User: What is the target?

Expert: It is an HPt domain-containing protein from an unclassified Sulfurovum, possibly just one domain of it. Every structure and effect discussed here is predicted, with no binding measurements behind it.

User: The target sequence is MQKLIDETEAKAYVFLKEFGFEEDEIVPIVAKGKRDLETTLKNLEQMLSRPEAYSHDQADSILHALKGLLAQMGNKEKAEETEALREHPDRQKMLAWLERSRL

The starting nanobody, numbered sequentially rather than by an antibody scheme, is QVQLQESGGGLVQAGGSLRLSCAASAALSSFVVMGWYRQAPGKERAAAAAAFKYSGDWAADSVKGRFTISRDNAKNTVYLQMNSLKPEDTAVYYCAAVLESNIDKAYWGQGTQVTVSS

Modelled complex:
Amino acid sequence: MQKLIDETEAKAYVFLKEFGFEEDEIVPIVAKGKRDLETTLKNLEQMLSRPEAYSHDQADSILHALKGLLAQMGNKEKAEETEALREHPDRQKMLAWLERSRL
Amino acid sequence: QVQLQESGGGLVQAGGSLRLSCAASAALSSFVVMGWYRQAPGKERAAAAAAFKYSGDWAADSVKGRFTISRDNAKNTVYLQMNSLKPEDTAVYYCAAVLESNIDKAYWGQGTQVTVSS
Repeated sequence: MQKLIDETEAKAYVFLKEFGFEEDEIVPIVAKGKRDLETTLKNLEQMLSRPEAYSHDQADSILHALKGLLAQMGNKEKAEETEALREHPDRQKMLAWLERSRL
Repeated sequence: QVQLQESGGGLVQAGGSLRLSCAASAALSSFVVMGWYRQAPGKERAAAAAAFKYSGDWAADSVKGRFTISRDNAKNTVYLQMNSLKPEDTAVYYCAAVLESNIDKAYWGQGTQVTVSS
């Protein structure tokens, strides 16, 4: 989770600078985006933590929000990866993706 | 290809109000960011207000409390309500947007002139 969050923070600064925001404007926008990303990733982790609690519809909803937030923060590659997870939903693949994003 | 068309600019006295419109050729739900930028004479273009699909609305400190962004999804149109206008708000105002499906490209309108007389 932290590796993805740090990567996305860096990309968000570049993205917003290129879209014409000033540095002092970018700081609070990115801070809010980071908090939303942290919350969404925790929700995904909790949804995936127990096989018996897994809900495809709930996981899909969380991945949809995650994809949108990553795209909005300029992390195109990770947004595309989350969309690919939604196309062929599988709890184990989602867990593997989340684990690769930790470090 | 997305097209953005601004309208509603004009001449207004200080303290007055204007409402700018930006009509998009695509559904507003397809954009992760839509915003209003302005370029005053002799200045660089700067963001004034923006709507972030997943984070809500933002406004620059210089216009907070005076400018409000809003949407009509049925008309694919974004608005900028500008109240308590000041001469320093005089600028060309541009609508800009970024598609969720391709964040590498920003689309820009042609600009609309807002002139605030003292």

Where does it sit?

Expert: On a largely helical surface, with a hydrophobic patch around the target's Phe15, Phe19, Phe21 and Ile29, and a stretch from Lys67 to Lys76 that includes Gln72.

User: What's the likely effect of S30R, V33L and Y54W? In the binder's CDR1, Ser30 has no steady contact and Val33 touches target Phe19. In CDR2, Tyr54 lies against Gly68, Leu69 and Gln72.

Expert: Likely a gain in binding, so all three carry forward. Trp54 extends to the target's His64 and Ala65, while Arg30 and Leu33 make no steady contact. The larger ring may help, but no swap is isolated.

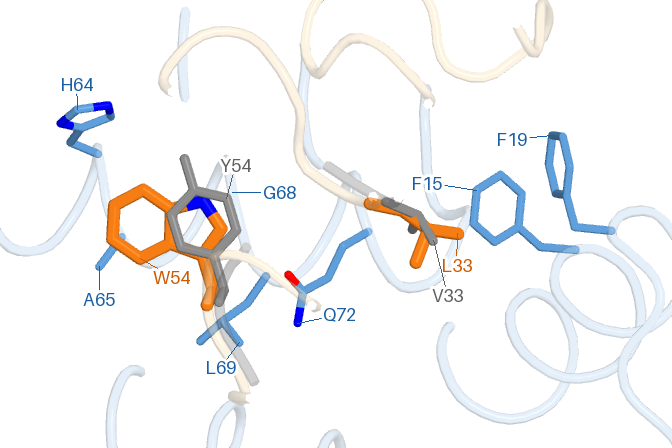
Y54W and V33L near target Phe19, His64, Ala65 and Gln72, with old side chains gray, new ones orange and target residues blue. Each close-up shows one of several predicted models, with close polar atoms joined by dashes; a bond that most other predictions lack is treated as absent in the text.

User: Does adding W54Y, V98N and N102D improve binding? Trp54 has those contacts, and in CDR3, Val98 touches target Phe19 while Asn102 grazes Lys76.

Expert: Yes, in the predictions, making this the best design so far. Tyr54 covers less surface, Asn98 meets Phe15, and Asp102 forms a salt bridge with Lys76. That charge pair plausibly contributes.

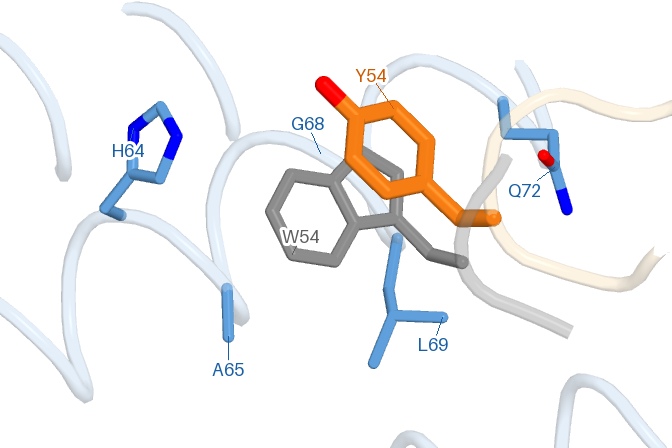
W54Y beside target His64, Ala65, Gly68, Leu69 and Gln72.

User: Is the K53Y, E100Y variant a weaker or stronger partner? Lys53's backbone hydrogen-bonds to target Gln72, and Glu100 pairs with Lys67.

Expert: Much weaker, it appears. Tyr53 only brushes Gln72, and Tyr100 rests on Lys67, Gly68 and Ala71. The new packing probably cannot repay the lost polar bonds.

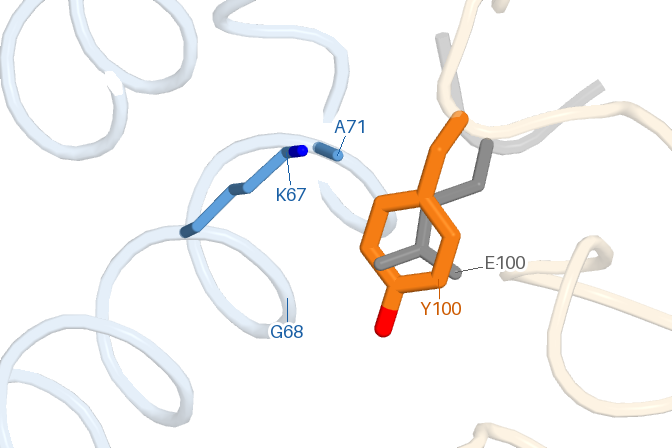
E100Y beside target Lys67, Gly68 and Ala71.

User: Should I prioritize F52I, Y54I and S101A? Phe52 contacts target Leu16, Phe21, Ile29 and Gln72, Tyr54 contacts Gly68 and Gln72, and Ser101 grazes Lys76.

Expert: No, predicted binding falls sharply and the nanobody shifts. Ile52 keeps only Phe21 and Ile29, and Ile54 moves to Ile29, Gln72 and Met73, though Ala101's backbone bonds to Lys76. Branched side chains may fill this surface less well than rings.

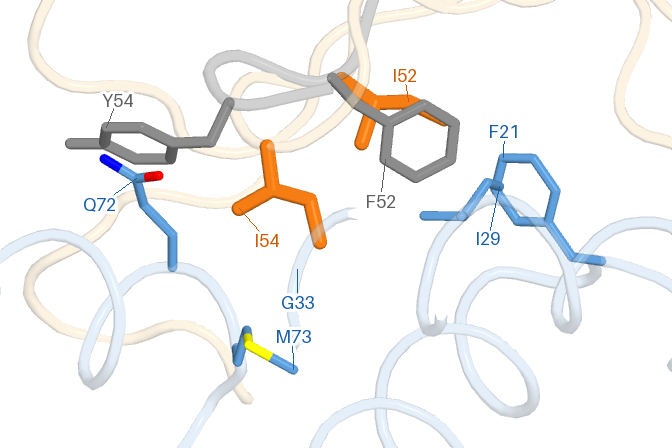
Y54I and F52I near target Phe21, Ile29, Gln72 and Met73, with the old binder laid onto the new pose.

User: What's the likely effect of K53L and Y54L? Both current residues hydrogen-bond to target Gln72 through their backbones.

Expert: Likely a large loss in binding. Leu53 touches Ile29 and Gln72 but loses its bond, while Leu54 keeps its own. Binder Phe52 also leaves Leu16, suggesting that CDR2 sits less snugly.

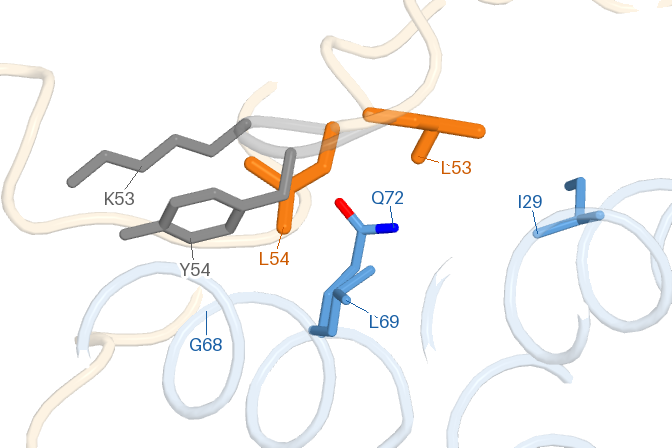
Y54L and K53L with target Ile29, Gly68, Leu69 and Gln72.

User: Do V32L, S55D and D104L improve binding? Val32 touches target Gln72, Ser55 hydrogen-bonds to it, and Asp104 sits near the like-charged Glu18.

Expert: No, they make predicted binding far worse. Leu32 adds Ala71, and Leu104 has no steady partner. Asp55 pairs with the target's Lys32 but also approaches Asp36, where repulsion may offset the salt bridge.

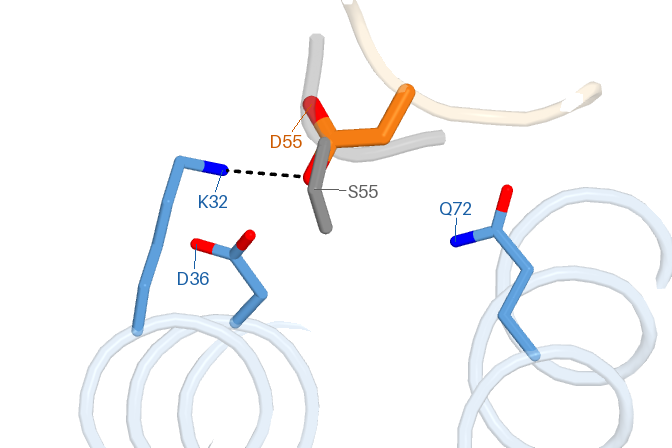
S55D among target Lys32, Asp36 and Gln72.

User: Is the Y54W, S55E, D102Y variant weaker or stronger? Tyr54 and Ser55 engage target Gln72, and Asp102 pairs with Lys76.

Expert: Weaker, it appears. Trp54 regains His64 and Ala65, but Glu55 meets both Lys32 and Asp36, and Tyr102 lets go of Lys76. Binder Glu100 loses Lys67 too. Since Trp54 featured in an earlier gain, the charge changes are likelier culprits.

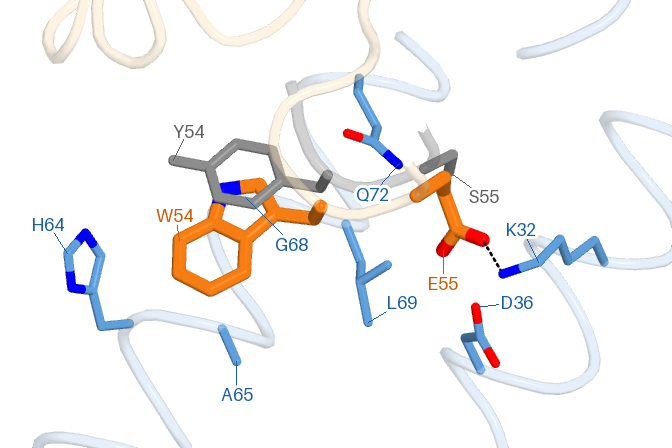
Y54W and S55E near target Lys32, Asp36, His64, Ala65 and Gln72.

User: Should I prioritize N98K, D102T and D104E? Asn98 touches target Phe15, Asp102 holds Lys76, and Asp104 lies near Glu18.

Expert: No, expected binding drops steeply. Thr102 releases Lys76 and Glu104 takes it over, while Lys98 lies against Phe15 and Phe19. Relocating the bridge may not compensate, and a charge could be costly on that hydrophobic patch.

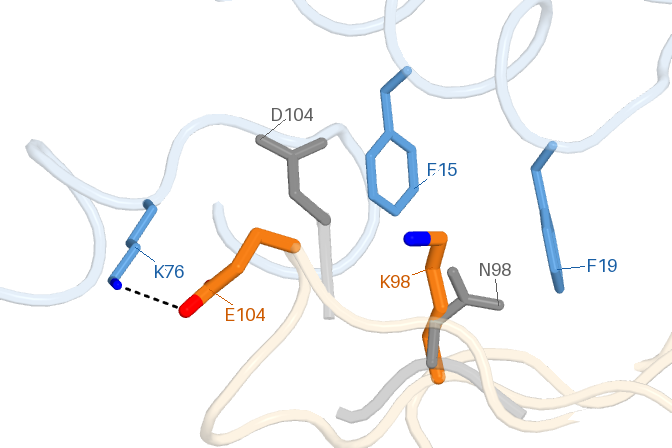
N98K and D104E with target Phe15, Phe19 and Lys76.

User: What's the likely effect of V32T, K53P and E100K? Val32 and Lys53 contact target Gln72, and Glu100 pairs with Lys67.

Expert: Likely a major loss in binding. Thr32 bonds to Gln72's backbone, but Pro53 loses its bond and Lys100 merely skims His64. Proline constrains the loop, and charge reversal removes the attraction to Lys67, so either could hurt.

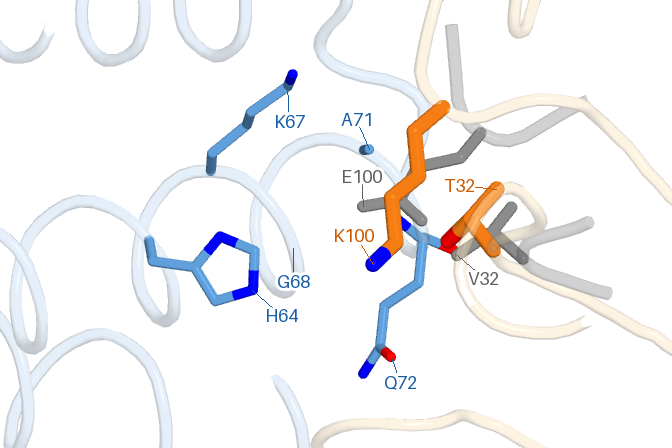
V32T and E100K near target His64, Lys67, Ala71 and Gln72.

User: Do Y54T and D102I improve binding? Tyr54 rests on target Gly68 and Gln72, and Asp102 bridges to Lys76.

Expert: No, modelled binding is much worse. Thr54 keeps the backbone bond but no longer packs against Gln72, and Ile102 finds no steady partner. Losing the ring and the salt bridge may both matter.

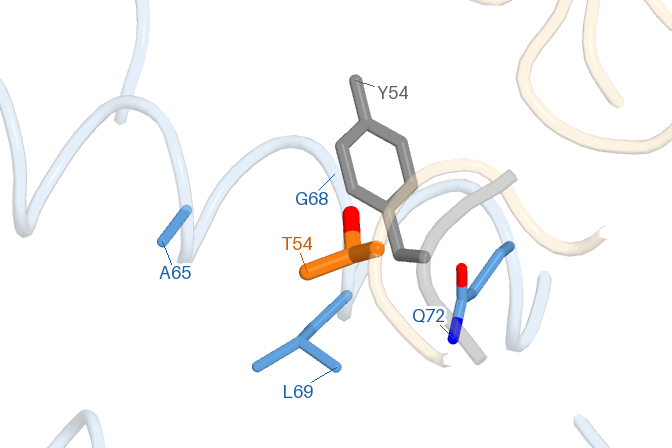
Y54T beside target Ala65, Gly68, Leu69 and Gln72.

User: Is the F52L, S101T variant weaker or stronger? Phe52 spans target Leu16, Phe21, Ile29 and Gln72, while Ser101 hardly reaches Lys76.

Expert: Far weaker, it appears. The predicted placement is too uncertain to read contacts from. Removing the well-packed phenyl ring is the likelier cause.

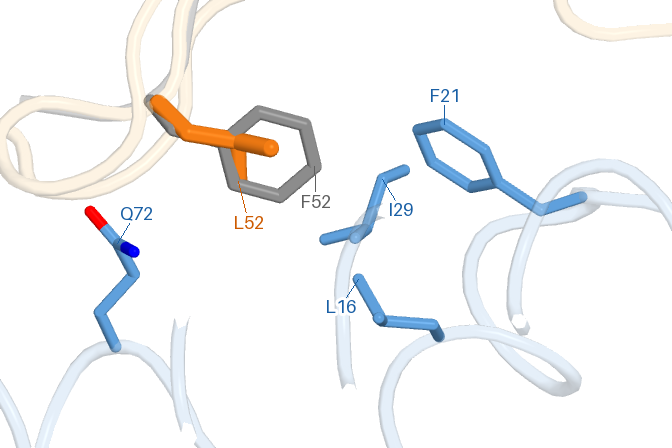
F52L with target Leu16, Phe21, Ile29 and Gln72.

User: Should I prioritize N98W and I103Y? Both current residues touch target Phe15, and Ile103 also touches Gln72.

Expert: No, computed binding falls a long way. Trp98 meets Phe19, and Tyr103 contacts Phe15, Ala71 and Lys76. However, the framework loses Tyr37's contact with target Phe21 and Ala47's backbone bond to Gly20, perhaps because the added bulk displaces it.

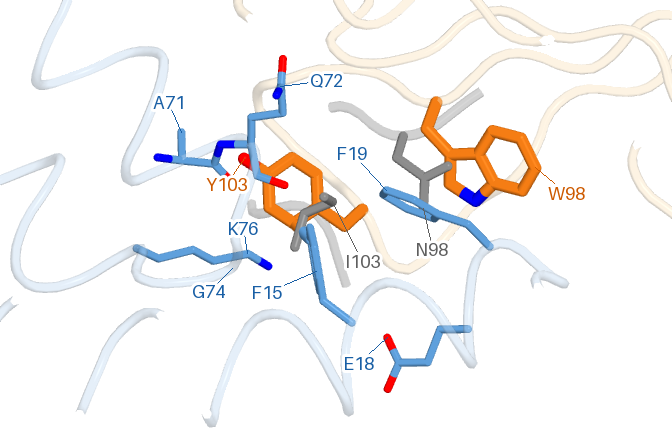
I103Y and N98W near target Phe15, Phe19, Ala71 and Lys76.

User: What's the likely effect of L99E and S101T? Leu99 has no steady contact, and Ser101 grazes target Lys76.

Expert: Likely a gain in binding, and this candidate becomes the best design so far. Glu99 stays clear of the target, Thr101 still only grazes Lys76, and Asn98 leaves Phe15. The contacts do not explain the gain.

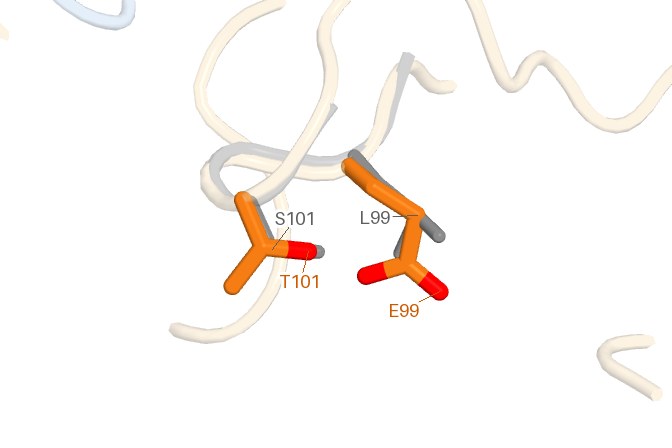
S101T and L99E, with no target residue close enough to be drawn.

User: Do V32T, K53Y and T101D improve on that? Val32 and Lys53 engage target Gln72, and Thr101 brushes Lys76.

Expert: No, predicted binding is far worse. Thr32 bonds to Gly68's backbone and Asp101 pairs with Lys67, but Tyr53 loses its bond to Gln72 and Tyr54 stops packing there. As in the earlier K53Y candidate, a looser hold on Gln72 may be responsible.

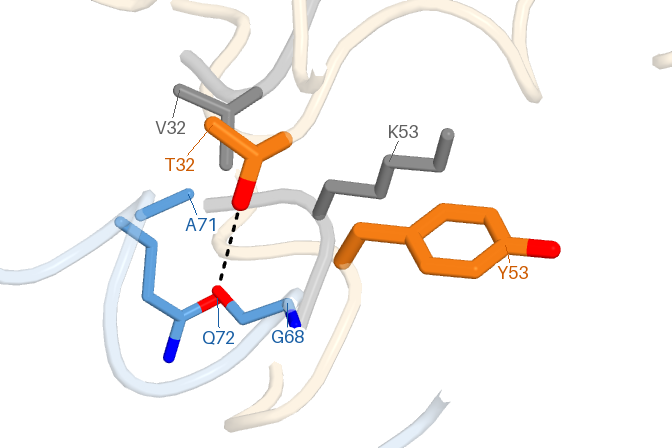
V32T and K53Y beside target Gly68, Ala71 and Gln72.

User: Is the F52L, N98Y, D102Y variant weaker or stronger? Phe52 sits in the hydrophobic patch, Asn98 now touches target Phe19, and Asp102 holds Lys76.

Expert: Considerably weaker, it appears. Leu52 loses Leu16 and Phe21, and Tyr102 loses Lys76. Tyr98 reaches both Phe15 and Phe19, which apparently cannot make up for them.

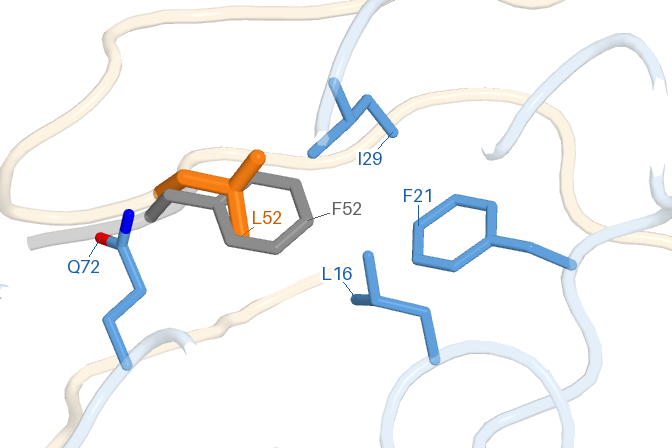
F52L against target Leu16, Phe21, Ile29 and Gln72.

User: Should I prioritize W58F, N98V and T101S? Trp58 lies on target Phe21, Glu25 and Ile29, Asn98 touches Phe19, and Thr101 skims Lys76.

Expert: No, expected binding falls greatly. Phe58 keeps the same partners, Val98 adds Phe15, and Ser101 has no steady contact. The smaller ring may cover less surface, but the other swaps undo parts of earlier gains, so the cause is unclear.

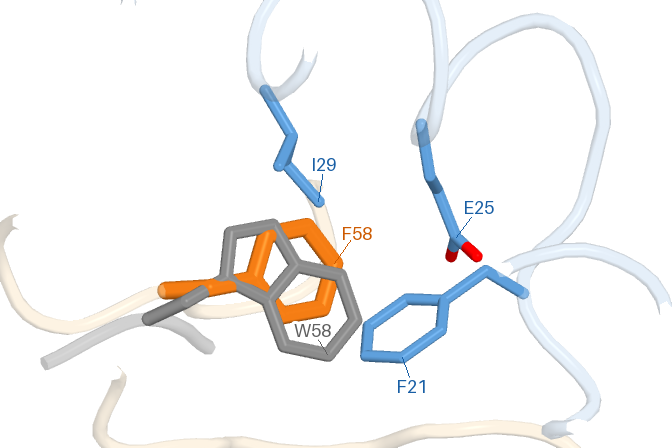
W58F beside target Phe21, Glu25 and Ile29.

User: Which design is best overall?

Expert: The one carrying S30R, V33L, V98N, L99E, S101T and N102D, with Tyr54 restored. It is predicted to be far better than the start, with a confidently modelled interface.

Its sequence is QVQLQESGGGLVQAGGSLRLSCAASAALSRFVLMGWYRQAPGKERAAAAAAFKYSGDWAADSVKGRFTISRDNAKNTVYLQMNSLKPEDTAVYYCAANEETDIDKAYWGQGTQVTVSS

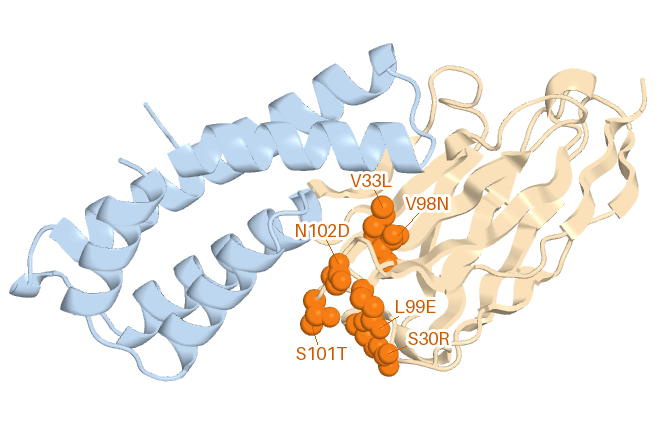
The whole final complex, with the target pale blue, the binder pale orange and side chains that differ from the start as orange spheres.

User: What does this target want from a binder?

Expert: The predictions favor aromatic cover for its hydrophobic patch: binder Phe52 and Trp58 over Phe21 and Ile29, and framework Tyr37 and Trp108 on Phe19, with Leu33 and Ile103 against Phe15. Around the target's Gln72, they favor the backbone bond from Lys53, a ring at binder position 54 and a small, neutral Ser55. In CDR3, they favor acidic Glu100 and Asp102 facing Lys67 and Lys76, with Asn98, Glu99 and Thr101 retained.

They disfavor aliphatic replacements at binder positions 52 and 54, replacing Lys53, acids at 55 near the target's Asp36, bulky residues at 98, and giving up either salt bridge. Every candidate combines swaps, so these preferences for individual positions remain inferences.